# Side-chain replacements in a minibinder against a TIGR01841 family phasin

The target is a TIGR01841 family phasin from Pseudomonadota, or possibly one domain of it: MDNELLKKWTDMNKTAMDAMKELGEINTAAMTRLTQRQMEMVNLYMESGAKQLQAMGEVKNVQDMVNVQSRLFAEMNEKLMENARQTIEILVDVKSELASWAEKGMEVANANLPNVAKK

The starting design is a minibinder of 74 residues: SDDDEKAANDMTILYALAMAVMKAAKDGASDDELQSKIDDFLTEAKKAKKAHPTPQMEQYVSMMVFAIIIVVLP

Predicted structure:
Amino acid sequence: MDNELLKKWTDMNKTAMDAMKELGEINTAAMTRLTQRQMEMVNLYMESGAKQLQAMGEVKNVQDMVNVQSRLFAEMNEKLMENARQTIEILVDVKSELASWAEKGMEVANANLPNVAKK
Amino acid sequence: SDDDEKAANDMTILYALAMAVMKAAKDGASDDELQSKIDDFLTEAKKAKKAHPTPQMEQYVSMMVFAIIIVVLP
Repeated sequence: MDNELLKKWTDMNKTAMDAMKELGEINTAAMTRLTQRQMEMVNLYMESGAKQLQAMGEVKNVQDMVNVQSRLFAEMNEKLMENARQTIEILVDVKSELASWAEKGMEVANANLPNVAKK
Repeated sequence: SDDDEKAANDMTILYALAMAVMKAAKDGASDDELQSKIDDFLTEAKKAKKAHPTPQMEQYVSMMVFAIIIVVLP
């Protein structure tokens, strides 16, 4: 009886520690993916700036300026929207992973730790 | 050591309290009941951080708060 309670408590400690390790792994993977999106955003801004400087050196009249600016704006907007879409996809994935983590944790805690939770 | 055992026990209690918050939210508990369980977690988390002022305990509590926010909020 005391031995069974000690084993159950020890199993609960291991379960909690394993769950927190998994949570840490989810968070680390999410931060890595989001950092990659931020670095791509910086690259997009730098690329746009370089293209604008190059275009200014080649413009010969007002019509050329309008055409070049319209094209660069459309290209930049397209790339920004794609990066935003990929960022949203990451956030949706992370929320789904955390929801699965929480569902498993609630089932285990409800079965094994109900008295600890009341205290 | 004895201190390491006490820290592990506190982390387990915090895990159980966090799961109770998440279960209350899933079950559609009243705002008052949900807030009460969140307060229980935060109270115990503050005590655990004071008793075990380590980077590991700080990270543990921070990750658990983040998980509660993401899972509980729509």

The site is largely helical and hydrophobic, and it draws on two stretches of the target, roughly W9 to N27 and K95 to V116. In the starting design, binder helix 1 lies against target W9 to A19 and W101 to V116, while binder helix 3 covers target M17 to N27 along with K95 and L98. All structures and binding outcomes described here are computational predictions, and none has been measured.

(1) Variant K23N is predicted to be strongly affinity-lowering. In binder helix 1, K23 rests against target M106 and N110, whereas with asparagine the binder cannot be placed reliably on the target. The long aliphatic stem of lysine may provide cover that a short amide cannot, although there are no dependable new contacts to confirm this. The starting sequence remains the working design.

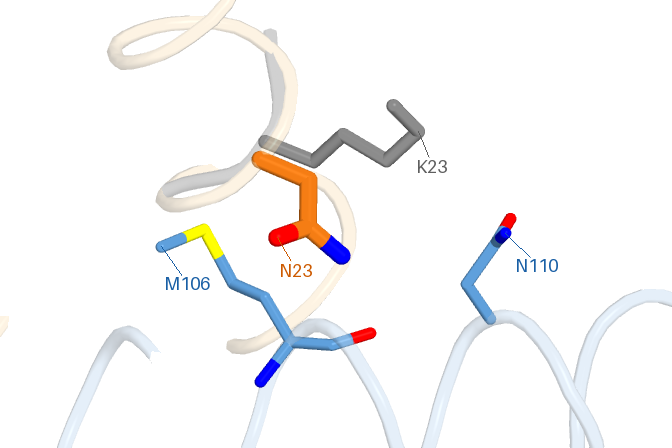
K23N, laid onto the earlier design's pose, with the old side chain in gray, the new one in orange and target M106 and N110 in blue. Only one of the repeated predictions is pictured each time, with dashes for its possible hydrogen bonds; the text follows the consensus of the predictions, so the two can differ.

(2) Carrying A16L, the binder is improved in predicted binding relative to the working design. The helix 1 alanine reaches only target L113; leucine keeps that contact and adds target W9, M12 and A109, while binder I13 also meets W9. The larger side chain probably fills hydrophobic space between the two target stretches. A16L is carried forward.

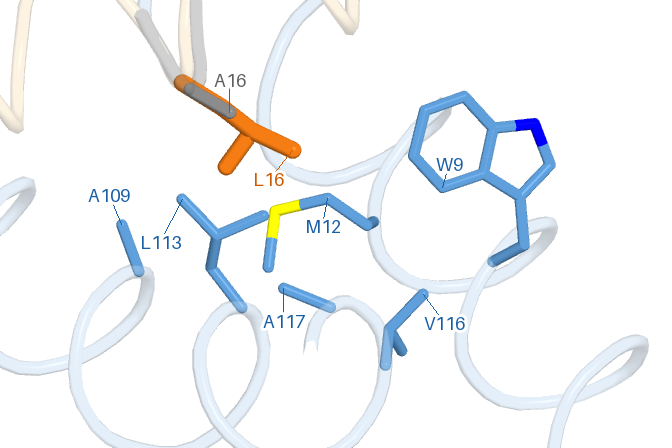
A16L among target W9, M12, A109 and L113.

(3) The Y15F replacement is expected to spare affinity for the target. Either ring at this helix 1 position lies over target A16 and A19, though phenylalanine trades a contact with target W101 for one with G105. The hydroxyl therefore appears to contribute little. The working design keeps Y15.

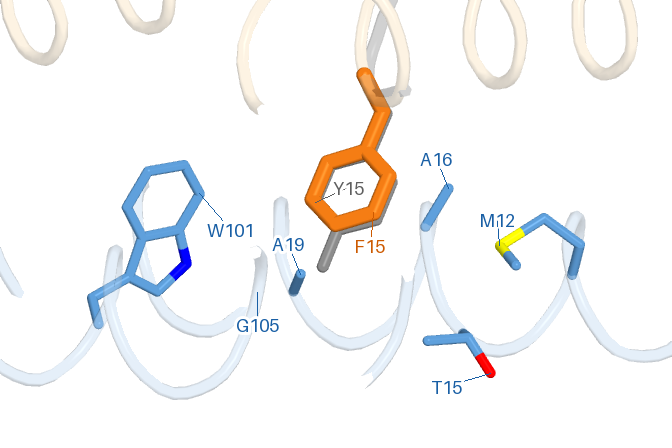
Y15F beside target A16, A19, W101 and G105.

(4) M19L + M63N + P74V improves computed binding. In helix 1, L19 keeps target W101, G105 and M106 and exchanges A109 for A102. In helix 3, N63 stays against target L23, gives up M20 and G24, and forms hydrogen bonds with target N27, including a backbone interaction. At the binder's terminus, where proline had no stable partner, V74 meets target L91 and K95 and makes a backbone hydrogen bond to the latter. Elsewhere, binder F66 gains target A30 and M31 and binder A67 gains target L98, while binder L16 loses target M12 and A109 and binder I70 loses its backbone bond to K95. Better seating of helix 3 is a plausible cause, but no single replacement can be credited. All three are carried forward.

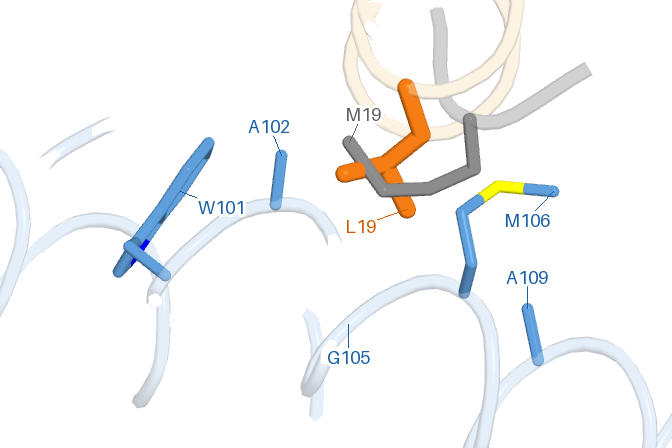
M19L with target W101, A102, G105, M106 and A109.

(5) Variant M11V + Y60V + M64Y is modelled as affinity-preserving. In helix 1, V11 loses the methionine's contact with target M17. In helix 3, V60 retains target M20 but also releases M17, and position 64 moves from target M20 to L23 and W101. The new aromatic contacts may offset the losses around M17, although the effects cannot be separated. The set is not adopted.

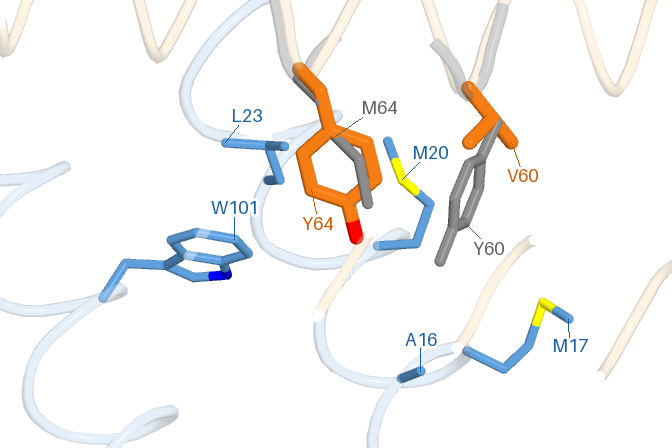
M64Y and Y60V near target M17, M20, L23 and W101.

(6) With M22Y, the binder is essentially unchanged in predicted binding. The helix 1 methionine touches target W101 and A102, whereas tyrosine spans target A99, A102, E103 and M106 and hydrogen-bonds to E103. However, binder T12, L19 and V71 lose target A16, W101 and L98, respectively, which may cancel the local gain. M22 stays.

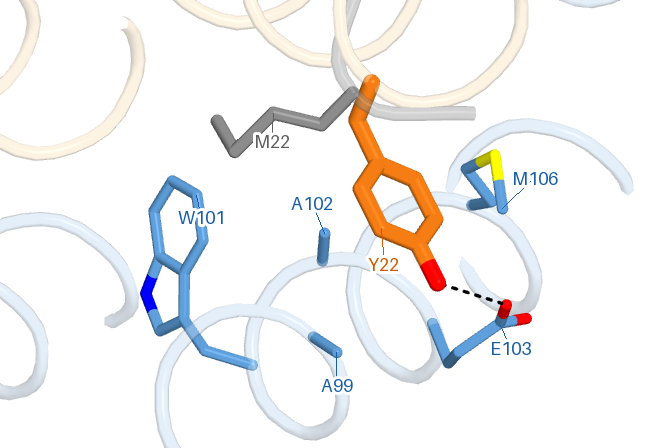
M22Y with target A99, W101, A102, E103 and M106.

(7) The M11V replacement, made alone, boosts predicted affinity for the target. Methionine contacts only target M17, while valine engages both M17 and M20, and binder Y15 also reaches M20. Binder L19 and A67 lose target W101 and L23, respectively. The compact side chain may let helix 1 settle against the target's methionines. It has no such contacts in variant 5, which suggests that its value depends on the residues at binder positions 60 and 64. M11V is carried forward.

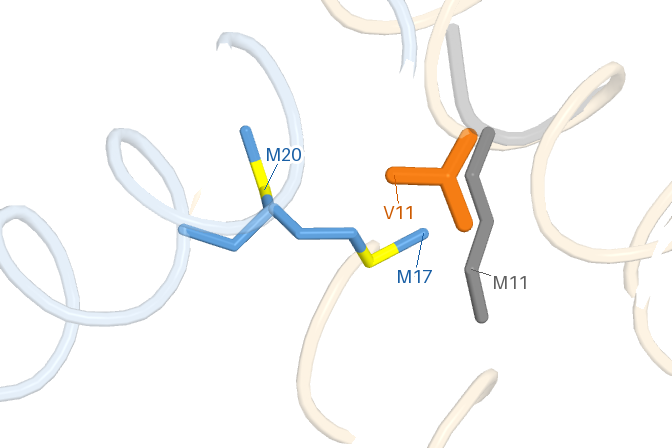
M11V beside target M17 and M20.

(8) M22Y, now in the design containing V11, has no appreciable effect on computed binding. Tyrosine again leaves target W101, keeps A102 and adds A99, E103 and M106, with a hydrogen bond to E103. Binder V71 again loses target L98. The added hydrogen bond may gain little because both partners could otherwise bond to water. M22 is retained.

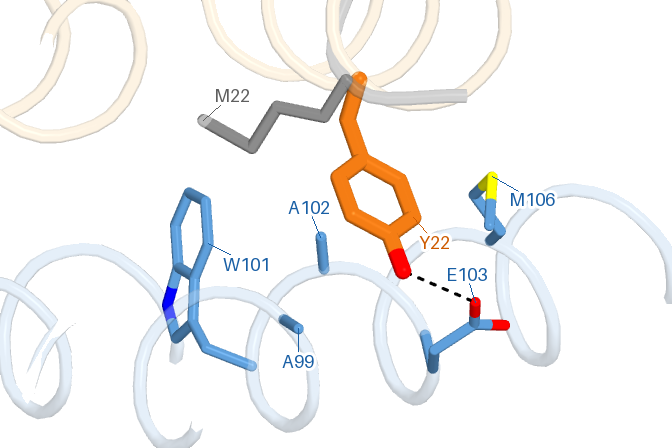
M22Y among target A99, W101, A102, E103 and M106.

(9) Variant L73N is predicted to be affinity-preserving. Neither leucine nor asparagine makes a lasting target contact from this position at the end of helix 3, which probably explains why a polar side chain can stand in for a hydrophobic one. The working design keeps L73.

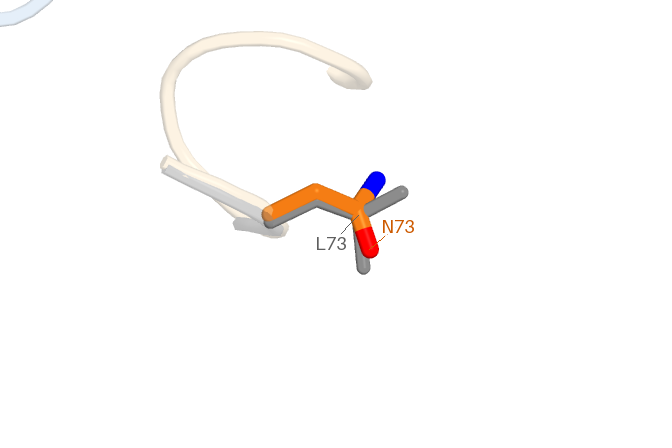
L73N, with no target residue close enough to be drawn.

(10) Carrying A8L + T12Y + N63M, the binder is impaired in modelled binding. In helix 1, L8 sits against target N13 and M17, which alanine only grazes. Y12 keeps target M12 and A16 but loses W9 and the threonine's hydrogen bond to N13. In helix 3, M63 regains target M20 and G24 at the expense of the hydrogen bonds to N27. Binder N9 also loses its bonds to target W9 and N13, and binder I13 leaves W9, though binder F66 gains target V94. The added hydrophobic contact seems not to repay the lost polar interactions, but the cost cannot be assigned to one replacement. None is kept.

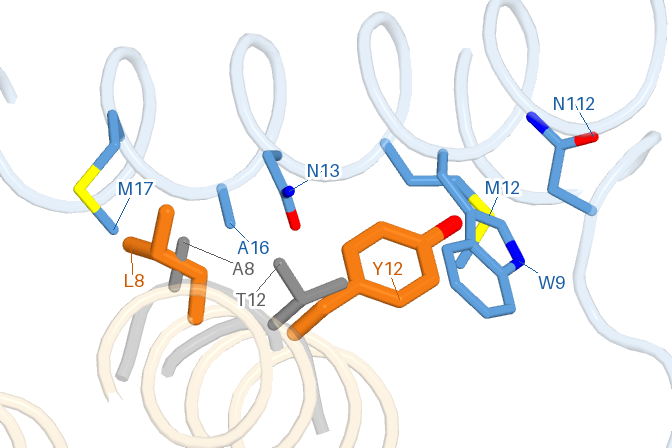
T12Y and A8L with target W9, M12, N13, A16 and M17.

(11) The V61A replacement leaves expected affinity about where it was. This helix 3 position has no persistent contact with the target as either valine or alanine, so trimming it presumably takes nothing from the interface. V61 stays.

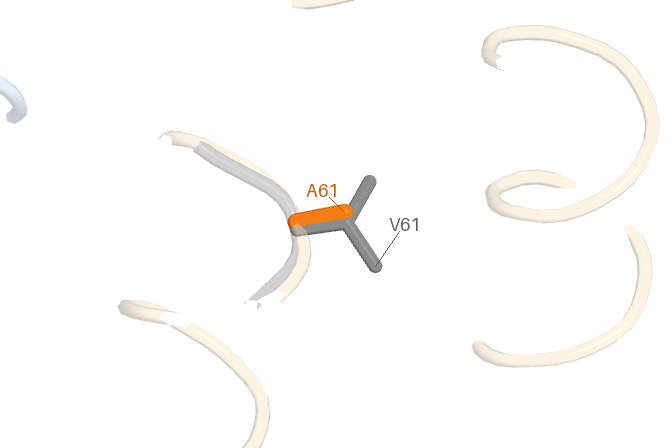
V61A, with no target residue within drawing distance.

(12) A18H + S62T + M64L has little effect on predicted binding. In helix 1, H18 reaches target W101, where alanine had no regular partner. In helix 3, position 62 remains out of steady contact, and L64 adds target L23 to the existing contact with M20. Binder L16 gains target V116, but binder T12 and M22 lose target A16 and W101, respectively. Contacts appear to be redistributed without net benefit, and the working design is unchanged.

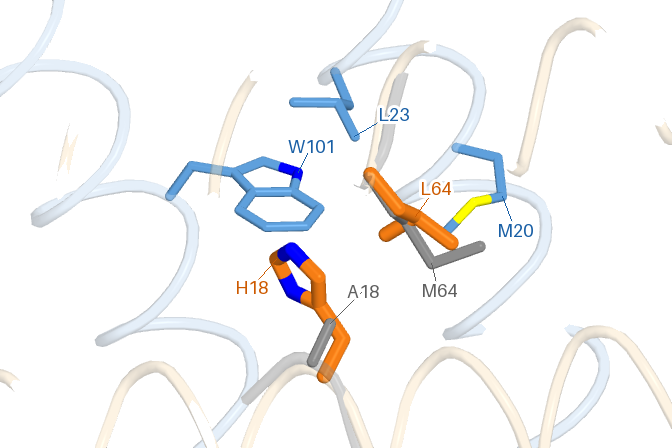
M64L and A18H near target M20, L23 and W101.

(13) Variant A8P is computed to be affinity-preserving. Alanine only brushes target N13 and M17, while proline lies against target W9. The early part of helix 1 rearranges its contacts: binder K6 and N9 gain backbone hydrogen bonds to target N13, and binder A7 meets target W9. In exchange, N9 loses its former bonds to W9 and N13, and binder T12 leaves W9. The new arrangement may simply substitute for the old. A8 is retained.

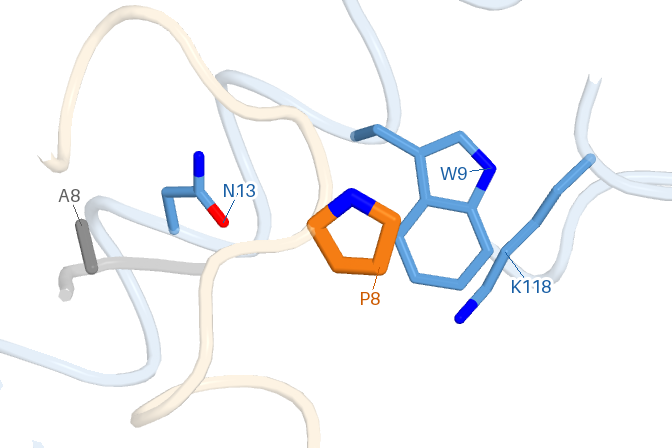
A8P, with the old binder laid onto the new pose, beside target W9, N13 and K118.

(14) With L16P + K23R + F66I, the binder is predicted to bind less well than the working design. In helix 1, P16 loses the leucine's contact with target W9 and only skims L113, while R23 preserves the contact with target M106. In helix 3, I66 scarcely reaches target N27, whereas phenylalanine covers N27, A30 and M31. Binder A8 and V11 gain contacts as T12, I13 and Y15 lose some. A mid-helix proline and the loss of the aromatic ring are both plausible causes, but neither is isolated. The set is not adopted.

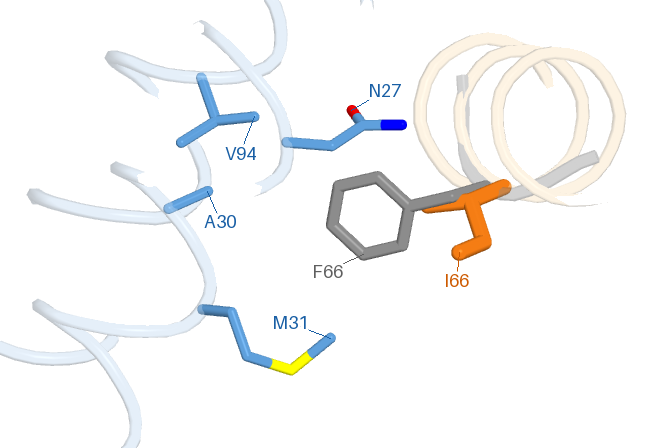
F66I with target N27, A30, M31 and V94.

(15) The N9S replacement spares modelled affinity for the target. Like asparagine, serine at this helix 1 position touches target W9 and hydrogen-bonds to both W9 and N13. Either small polar side chain therefore seems able to fill the role. The working design keeps N9.

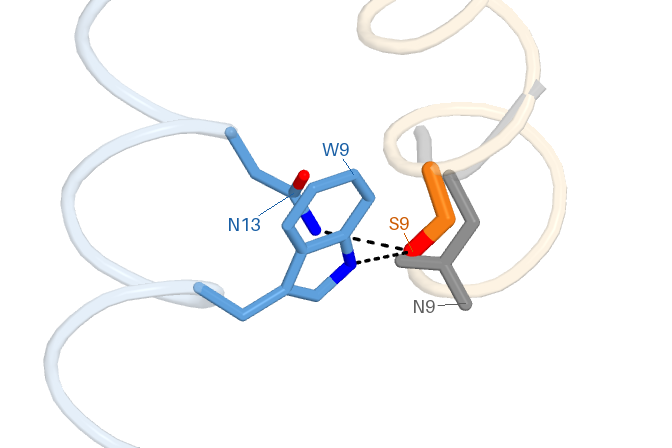
N9S beside target W9 and N13.

(16) Y15R weakens predicted binding. From helix 1, tyrosine contacts target M12, A16, A19, M20 and W101, of which arginine retains only A16 and A19. Binder N9 also loses its hydrogen bond to target W9, and binder T12 and I13 lose target A16 and W9, respectively. Since phenylalanine is tolerated in variant 3, this nonpolar patch probably suits an aromatic ring better than a flexible, charged side chain. Y15 is retained.

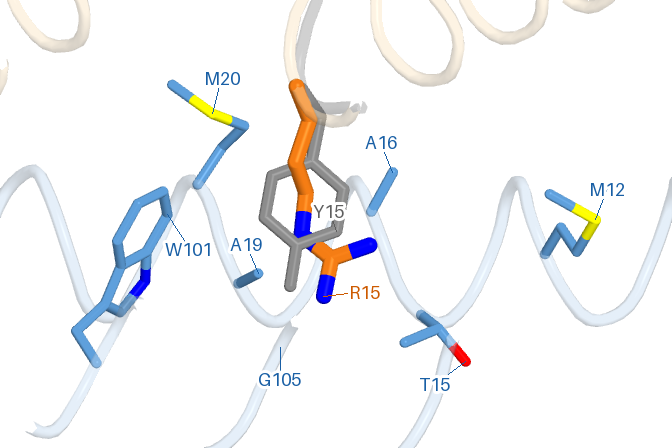
Y15R among target M12, A16, A19, M20 and W101.

The best design overall is variant 7, which carries M11V + A16L + M19L + M63N + P74V. Its interface is modelled with confidence, and it is predicted to bind far better than the starting design.

Its sequence is: SDDDEKAANDVTILYLLALAVMKAAKDGASDDELQSKIDDFLTEAKKAKKAHPTPQMEQYVSNMVFAIIIVVLV

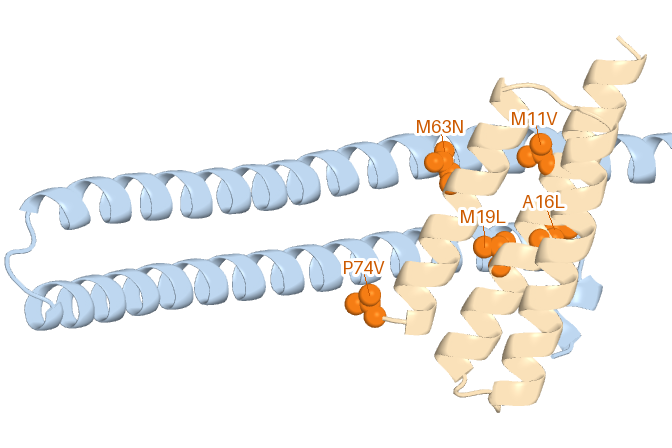
The whole final complex, with the target in pale blue, the binder in pale orange and the side chains that differ from the start as orange spheres.

The predictions favor a binder that lays two largely hydrophobic helical faces across this target. On helix 1, they favor a compact valine at position 11 against target M17 and M20, an aromatic ring at 15 over target A16 and A19, and leucine over alanine at 16, near target W9. Binder L19, M22 and the long side chain of K23 cover the target surface from W101 to M106. On helix 3 and the terminus, Y60 and M64 meet target M20, F66 covers target N27 to M31, and A67, I70, V71 and V74 line target L91 to L98.

Polar contacts border this surface. Small hydrogen-bonding side chains at binder positions 9 and 12 engage target W9 and N13, binder N63 pairs with target N27, and binder K26, which is never varied, forms a salt bridge with target E103. The support for T12, L19, N63, F66 and V74 comes only from combined replacements.

The predictions disfavor asparagine at position 23 and arginine at 15 and, less certainly, proline at 16, a bulky residue at 12, methionine at 63 and loss of the ring at 66. They show no benefit from the changes tried at the non-contacting positions 61 and 73, or from tyrosine at 22, whose added contacts come with losses elsewhere.